# Design review: a minibinder against ribonuclease VapC

Target, ribonuclease VapC from Pseudomonadota: MTTFLDTNVLVYAQGDGSKAEIARKAILDGGTISVQVLNECASVLRRKFHLEWDAVEAVVEDVCTALGAVRSLDVSTHTEALDLARTHGLNFYDALILASALQAGCEVVLTEDLQAGRRIAGLTIVNPFA

Starting design, a 72-residue minibinder: LSAEYYALKRALMVQARAEIDPVEAEKKANEGSSDATQQMYAAQIREIRGKYYLKLLALRREFLQREKEANQ

Backbone model:
Amino acid sequence: MTTFLDTNVLVYAQGDGSKAEIARKAILDGGTISVQVLNECASVLRRKFHLEWDAVEAVVEDVCTALGAVRSLDVSTHTEALDLARTHGLNFYDALILASALQAGCEVVLTEDLQAGRRIAGLTIVNPFA
Amino acid sequence: LSAEYYALKRALMVQARAEIDPVEAEKKANEGSSDATQQMYAAQIREIRGKYYLKLLALRREFLQREKEANQ
């Protein structure tokens, strides 16, 4: 079973408490992320956590150490995301994450968003924090 | 983040590579093996990556906390 990790999993892993423990376990269990997940993570760390760029870089590098290869994005991924956004009424960045998960052959997406238990384009959306 | 942080991080990364590289080499040397054997190597690599992720996380959080205290 291949699992794709959304941005909020990476962000919660940086903090404290039960959500952080859950997020760290999800990372330790392995999974797939894309460059878009890293982009969103970096943005959140700057905007909400006010981390300086060297700390943001360290977070991103550590995650890549944990998960190994990160999926790139190309025009095919972008085009599929536009179709998912139109067909399912999704905001574009959520659609881009789902497109990446589909292209990676994932069955599950772990996220706090996108309404847990929902199936979208064959992906099962699971909220591990619920 | 300080020069001390980066020196300690480099040491952890060297240790991680020393543990991961032999398993990756063995996995590649046996690339014609069964799916179960390939999954065994992948699981070993994932365990090592997880161990070092936790060490790196703890190191970074410690040094960021030191920086906050030094700036108060």

The site on VapC is mostly helical. One side, from Asp54 to Ala66, mixes small nonpolar residues with acidic ones. The other includes Gln14, Asp16 and the stretch from Arg24 to Gly30. The binder lays its second helix across this surface, with further contacts from its first helix and N-terminus. All structures and outcomes here are computed predictions, and none has been measured in a lab.

## The rim of the interface

Round 1 makes the binder mutation Arg61→Lys, which is predicted to leave the design about as able to bind as before. Lysine, on the second helix, keeps the salt bridge to target Asp16 and the hydrogen bond to the Gln14 backbone, adds one to the Gly15 backbone, and still lies near the like charge of target Arg24. Either positive side chain seems to serve, and arginine stays.

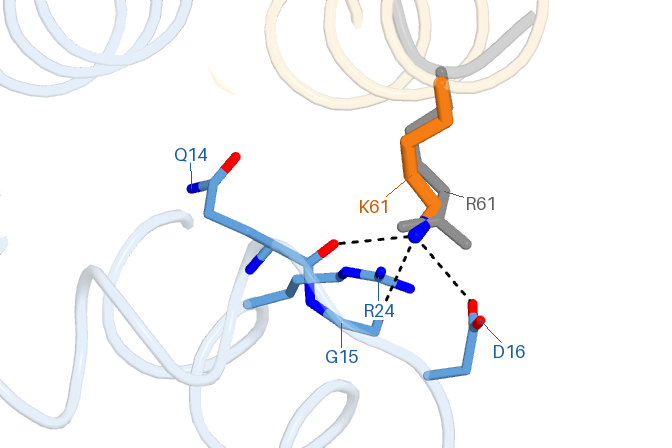
Arg61→Lys, with the old side chain in gray, the new one in orange, and target Gln14, Gly15, Asp16 and Arg24 in blue. Here and below, any dashes link polar atoms that lie close in one sampled model; the text follows the consensus of the predictions, so the two can differ.

When round 2 puts Leu57→Phe into the second helix, predicted affinity holds. Leucine rests against target Arg24, and the larger ring reaches Gln14 as well, while binder Tyr53 loses touch with target Val63. The exchange brings no clear benefit and is not kept.

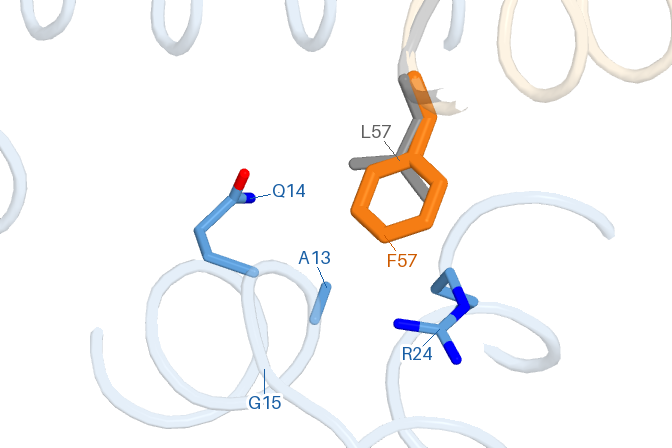
Leu57→Phe beside target Ala13, Gln14, Gly15 and Arg24.

In round 3, the Leu1→Tyr variant's modelled binding underperforms the best design so far, still the starting sequence. This N-terminal residue keeps its backbone hydrogen bond to target Asp54, but its packing shifts from Asp54 to Ala55. Binder Leu64 loses target Ala55, and binder Arg60 loses target Ala58, which suggests that the ring crowds out useful neighbours.

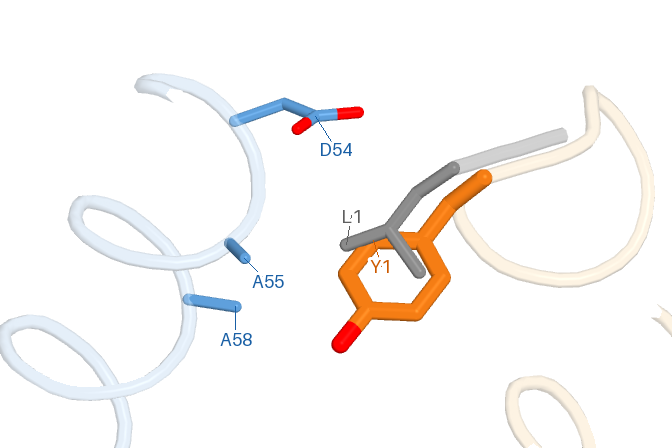
Leu1→Tyr beside target Asp54, Ala55 and Ala58.

Round 4's Arg46→Asp, compared with the best design so far, is predicted to reduce affinity. Arginine reaches from the second helix to target Asp29 and Gly30, whereas aspartate only grazes Leu28. Binder Arg49 also loses its hydrogen bond to the target's Thr65 backbone. A short, negative side chain probably suits the neighbourhood of Asp29 poorly.

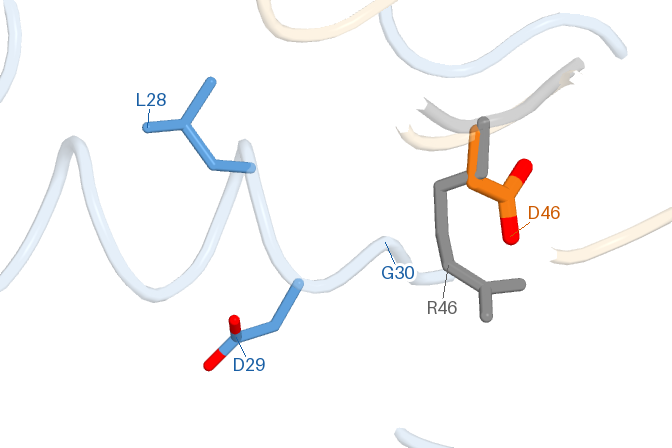
Arg46→Asp beside target Leu28, Asp29 and Gly30.

The Leu57→Asn mutation of round 5 is expected to leave the binder about as able to bind. Packing against target Arg24 gives way to a hydrogen bond with the target's Ala13 backbone, and binder Leu54 takes up contact with Arg24. That compensation may be why a polar residue is tolerated here. The starting design remains in place.

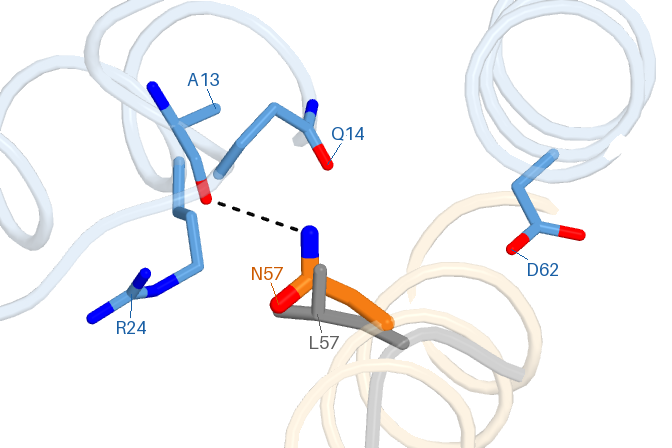
Leu57→Asn among target Ala13, Gln14, Arg24 and Asp62.

## The surface around target Asp62

When round 6 puts Lys9→Pro into the first helix, computed affinity falls. Lysine forms salt bridges with target Glu61 and Asp62, while proline makes no lasting contact. Binder Tyr6 gains a hydrogen bond to target Asp54 as Leu1 loses its own, hinting at a shifted helix. Proline both removes the charge and tends to disrupt helices, and this round cannot separate those effects.

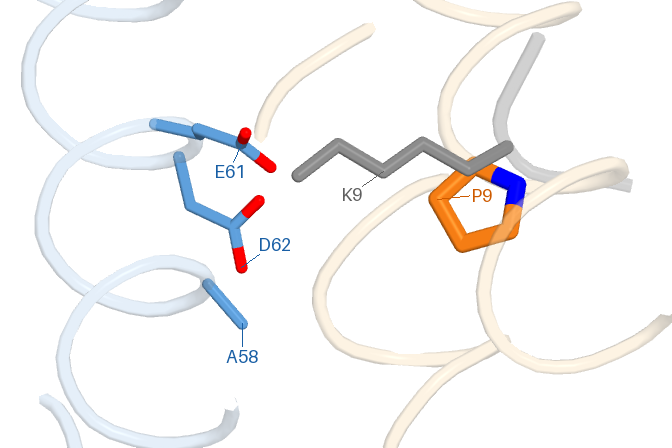
Lys9→Pro beside target Ala58, Glu61 and Asp62.

In round 7, the Arg60→Leu variant's predicted binding outperforms the best design so far. Arginine, on the second helix, lies over target Ala58 and Val59, with a hydrogen bond to Gln14 and a salt bridge to Asp62. Leucine keeps only the nonpolar contacts. A plausible reading is that this patch prefers a hydrophobic cover, and that arginine's polar bonds do not repay the cost of partly burying its charge. Leu60 is carried forward.

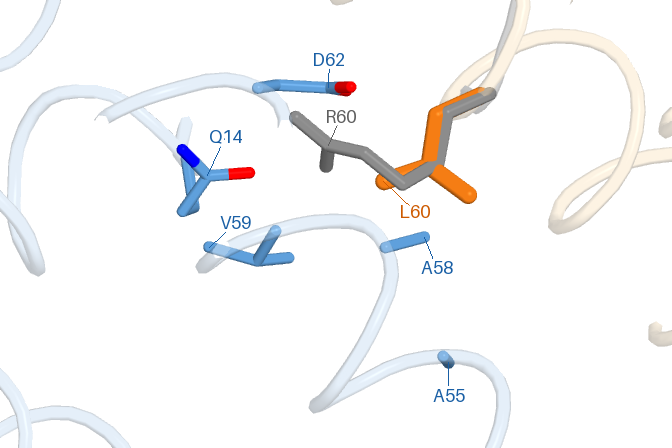
Arg60→Leu among target Gln14, Ala55, Ala58, Val59 and Asp62.

Round 8's Tyr53→Trp, compared with the new Leu60 design, is predicted to preserve affinity. Tyrosine projects from the second helix onto target Ile27, Asp62 and Ala66. Tryptophan keeps these and extends to Ala13, Arg24 and Leu28, while binder Arg46 slips off target Asp29. Either aromatic ring appears to fill the space adequately, so the wider footprint earns nothing evident. Tyrosine stays.

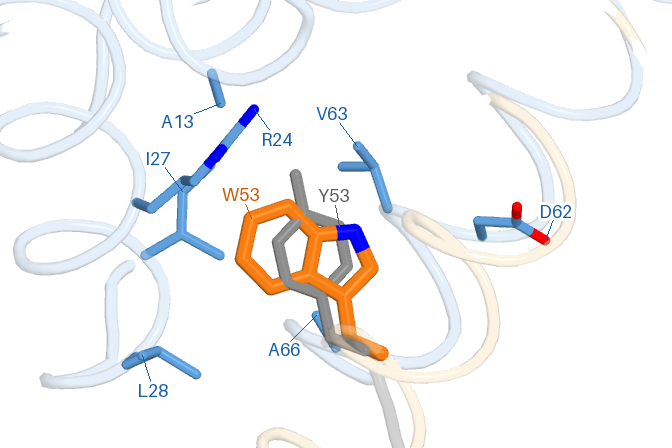
Tyr53→Trp among target Ala13, Arg24, Ile27, Leu28, Asp62 and Ala66.

The Tyr5→Trp mutation of round 9 is expected to leave the binder less able to bind. Tyrosine, on the first helix, only brushes target Ala58 and Asp62. Tryptophan settles against Ala58, but binder Met13 loses target Thr65 and binder Leu56 loses target Asp62. The bulkier ring may wedge nearby surfaces apart, and it is not kept.

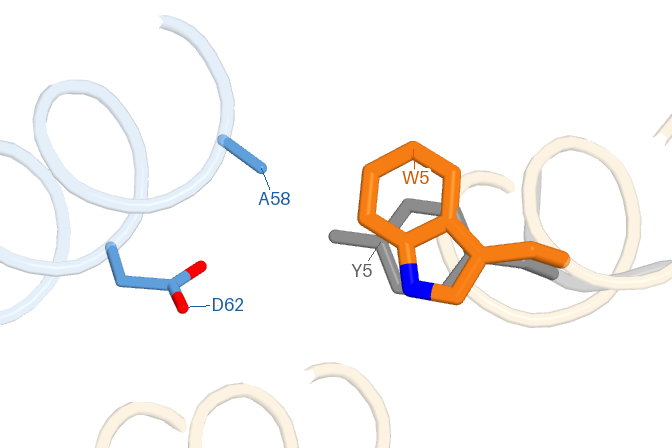
Tyr5→Trp beside target Ala58 and Asp62.

## The end near target Thr65 and Ala66

When round 10 puts Arg46→Gln into the binder, modelled affinity holds. Glutamine retains the contacts with target Asp29 and Gly30 and adds hydrogen bonds to the backbones of Ile27, Leu28 and Ala66. Taken with the aspartate result, this suggests that position 46 can do without a positive charge if its side chain is long enough and not acidic. Arginine remains.

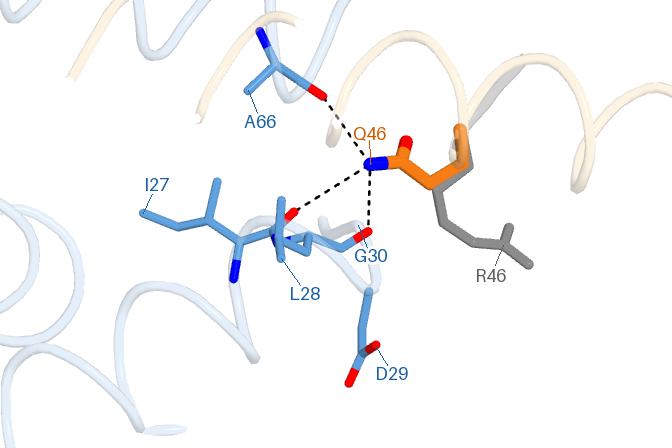
Arg46→Gln among target Ile27, Leu28, Asp29, Gly30 and Ala66.

In round 11, the Leu56→Tyr variant's computed binding parallels the best design so far. Leucine, on the second helix, touches target Asp62 and Thr65, while tyrosine keeps only Asp62. Binder Met13 and Arg49 also lose their contacts with target Thr65. The contacts do not explain why these losses cost so little, and leucine stays.

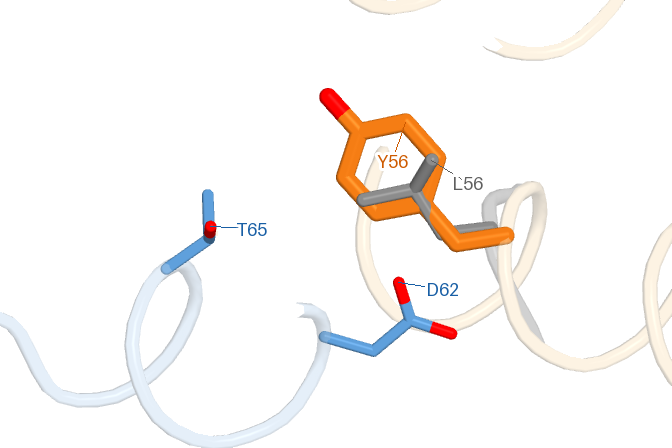
Leu56→Tyr beside target Asp62 and Thr65.

Round 12's Ala16→Leu, compared with the best design so far, is predicted to enhance affinity. Alanine, on the first helix, has no consistent contact with the target, and leucine only just reaches target Thr65. So light a touch hardly explains the gain, though leucine may fill space at the interface edge or steady the binder's own helices. Leu16 is carried forward alongside Leu60.

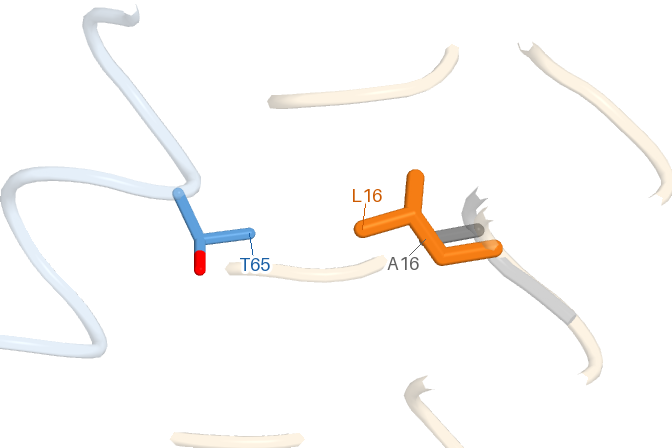
Ala16→Leu beside target Thr65.

## Along the target from Asp54 to Ala66

The Leu1→Ile mutation of round 13 is expected to leave this updated binder about as able to bind. Isoleucine keeps the backbone hydrogen bond and the packing at target Asp54, and also touches Ala55. Unlike tyrosine, it costs no neighbouring contacts, consistent with a preference for a medium-sized aliphatic residue. It is not adopted.

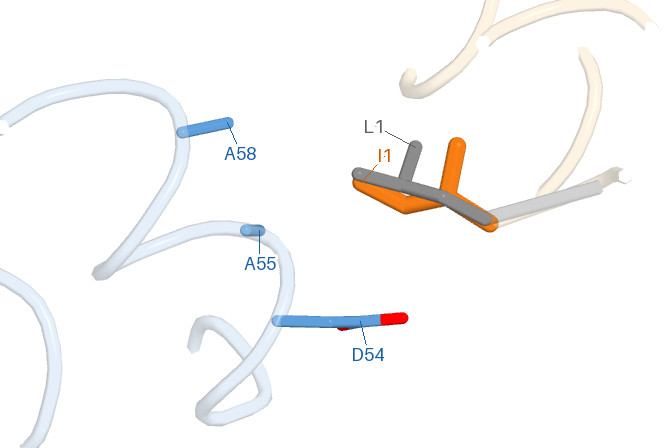
Leu1→Ile beside target Asp54, Ala55 and Ala58.

When round 14 puts Leu60→Glu into the binder, predicted affinity falls sharply. The variant cannot be placed reliably on the target, so its contacts are unknown. In the earlier arrangement, a carboxylate would replace leucine over target Ala58 and Val59, close to Asp62. Charge burial and repulsion are likely causes, in keeping with leucine's advantage over arginine here.

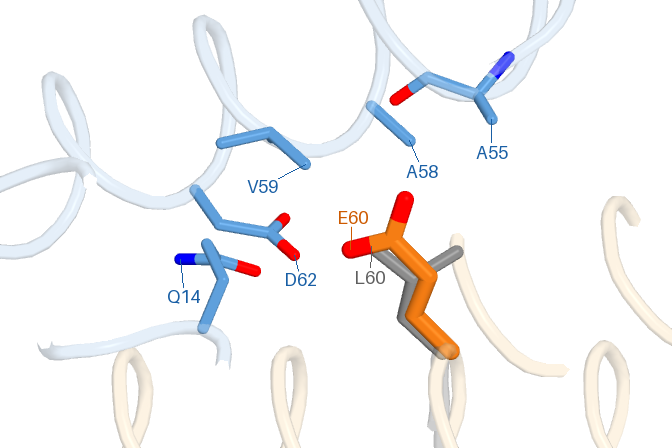
Leu60→Glu laid onto the earlier design's pose, with target Gln14, Ala55, Ala58, Val59 and Asp62.

Round 15 tries Arg46→Gln again, now with Leu16 present, and the variant's modelled binding parallels the best design so far. Glutamine once more covers target Asp29 and Gly30 and adds hydrogen bonds to the Ile27, Leu28 and Ala66 backbones. These bonds may simply replace ones made with water. Arginine is retained.

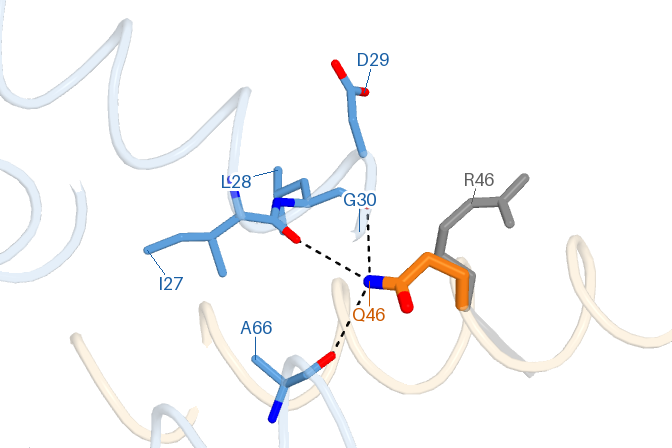
Arg46→Gln with target Ile27, Leu28, Asp29, Gly30 and Ala66.

Round 16's Tyr53→Asp, compared with the best design so far, is predicted to reduce affinity greatly. No trustworthy bound structure emerges, so the reason must be inferred from tyrosine's contacts with target Ile27, Asp62 and Ala66. Aspartate would remove the broad surface that either aromatic ring supplies and bring a negative charge near Asp62. Tyrosine stays.

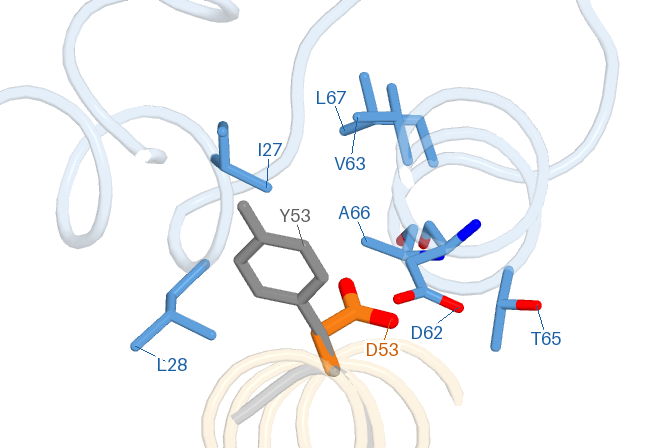
Tyr53→Asp laid onto the earlier design's pose, with target Ile27, Leu28, Asp62, Val63, Thr65 and Ala66.

## The whole interface

The best design overall carries Arg60→Leu and Ala16→Leu, and is predicted to bind far better than the starting design, with a confidently modelled interface.

Final design: LSAEYYALKRALMVQLRAEIDPVEAEKKANEGSSDATQQMYAAQIREIRGKYYLKLLALLREFLQREKEANQ

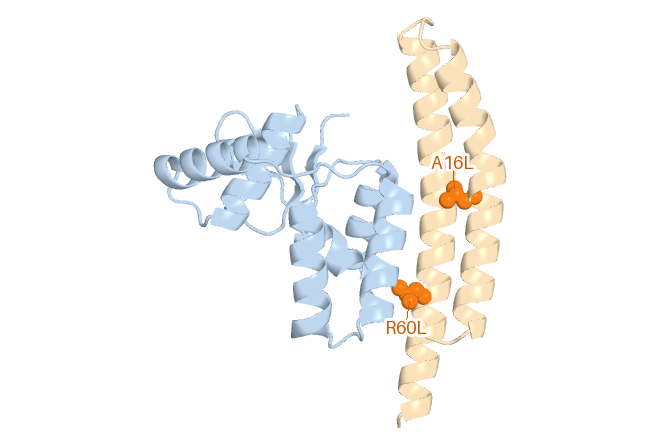
The final complex, with the target in pale blue, the binder in pale orange, and the mutated side chains Leu16 and Leu60 as orange spheres.

The predictions favor a hydrophobic centre on the binder's second helix: leucine at 60 over target Ala58 and Val59, and tyrosine or tryptophan at 53 against target Ile27, Asp62 and Ala66. On the first helix, they favor leucine over alanine at 16, near target Thr65, and keeping Lys9 opposite target Glu61 and Asp62.

The surrounding binder positions are more forgiving. Predicted affinity holds with arginine or lysine at 61, arginine or glutamine at 46, leucine or isoleucine at 1, leucine or tyrosine at 56, and leucine, phenylalanine or asparagine at 57. Extra contacts at these positions bring no clear gain. Against this acid-rich site, the predictions disfavor acidic residues at binder position 46 and especially at 53 and 60, along with proline at 9 and added bulk near the N-terminus, such as tyrosine at 1 or tryptophan at 5.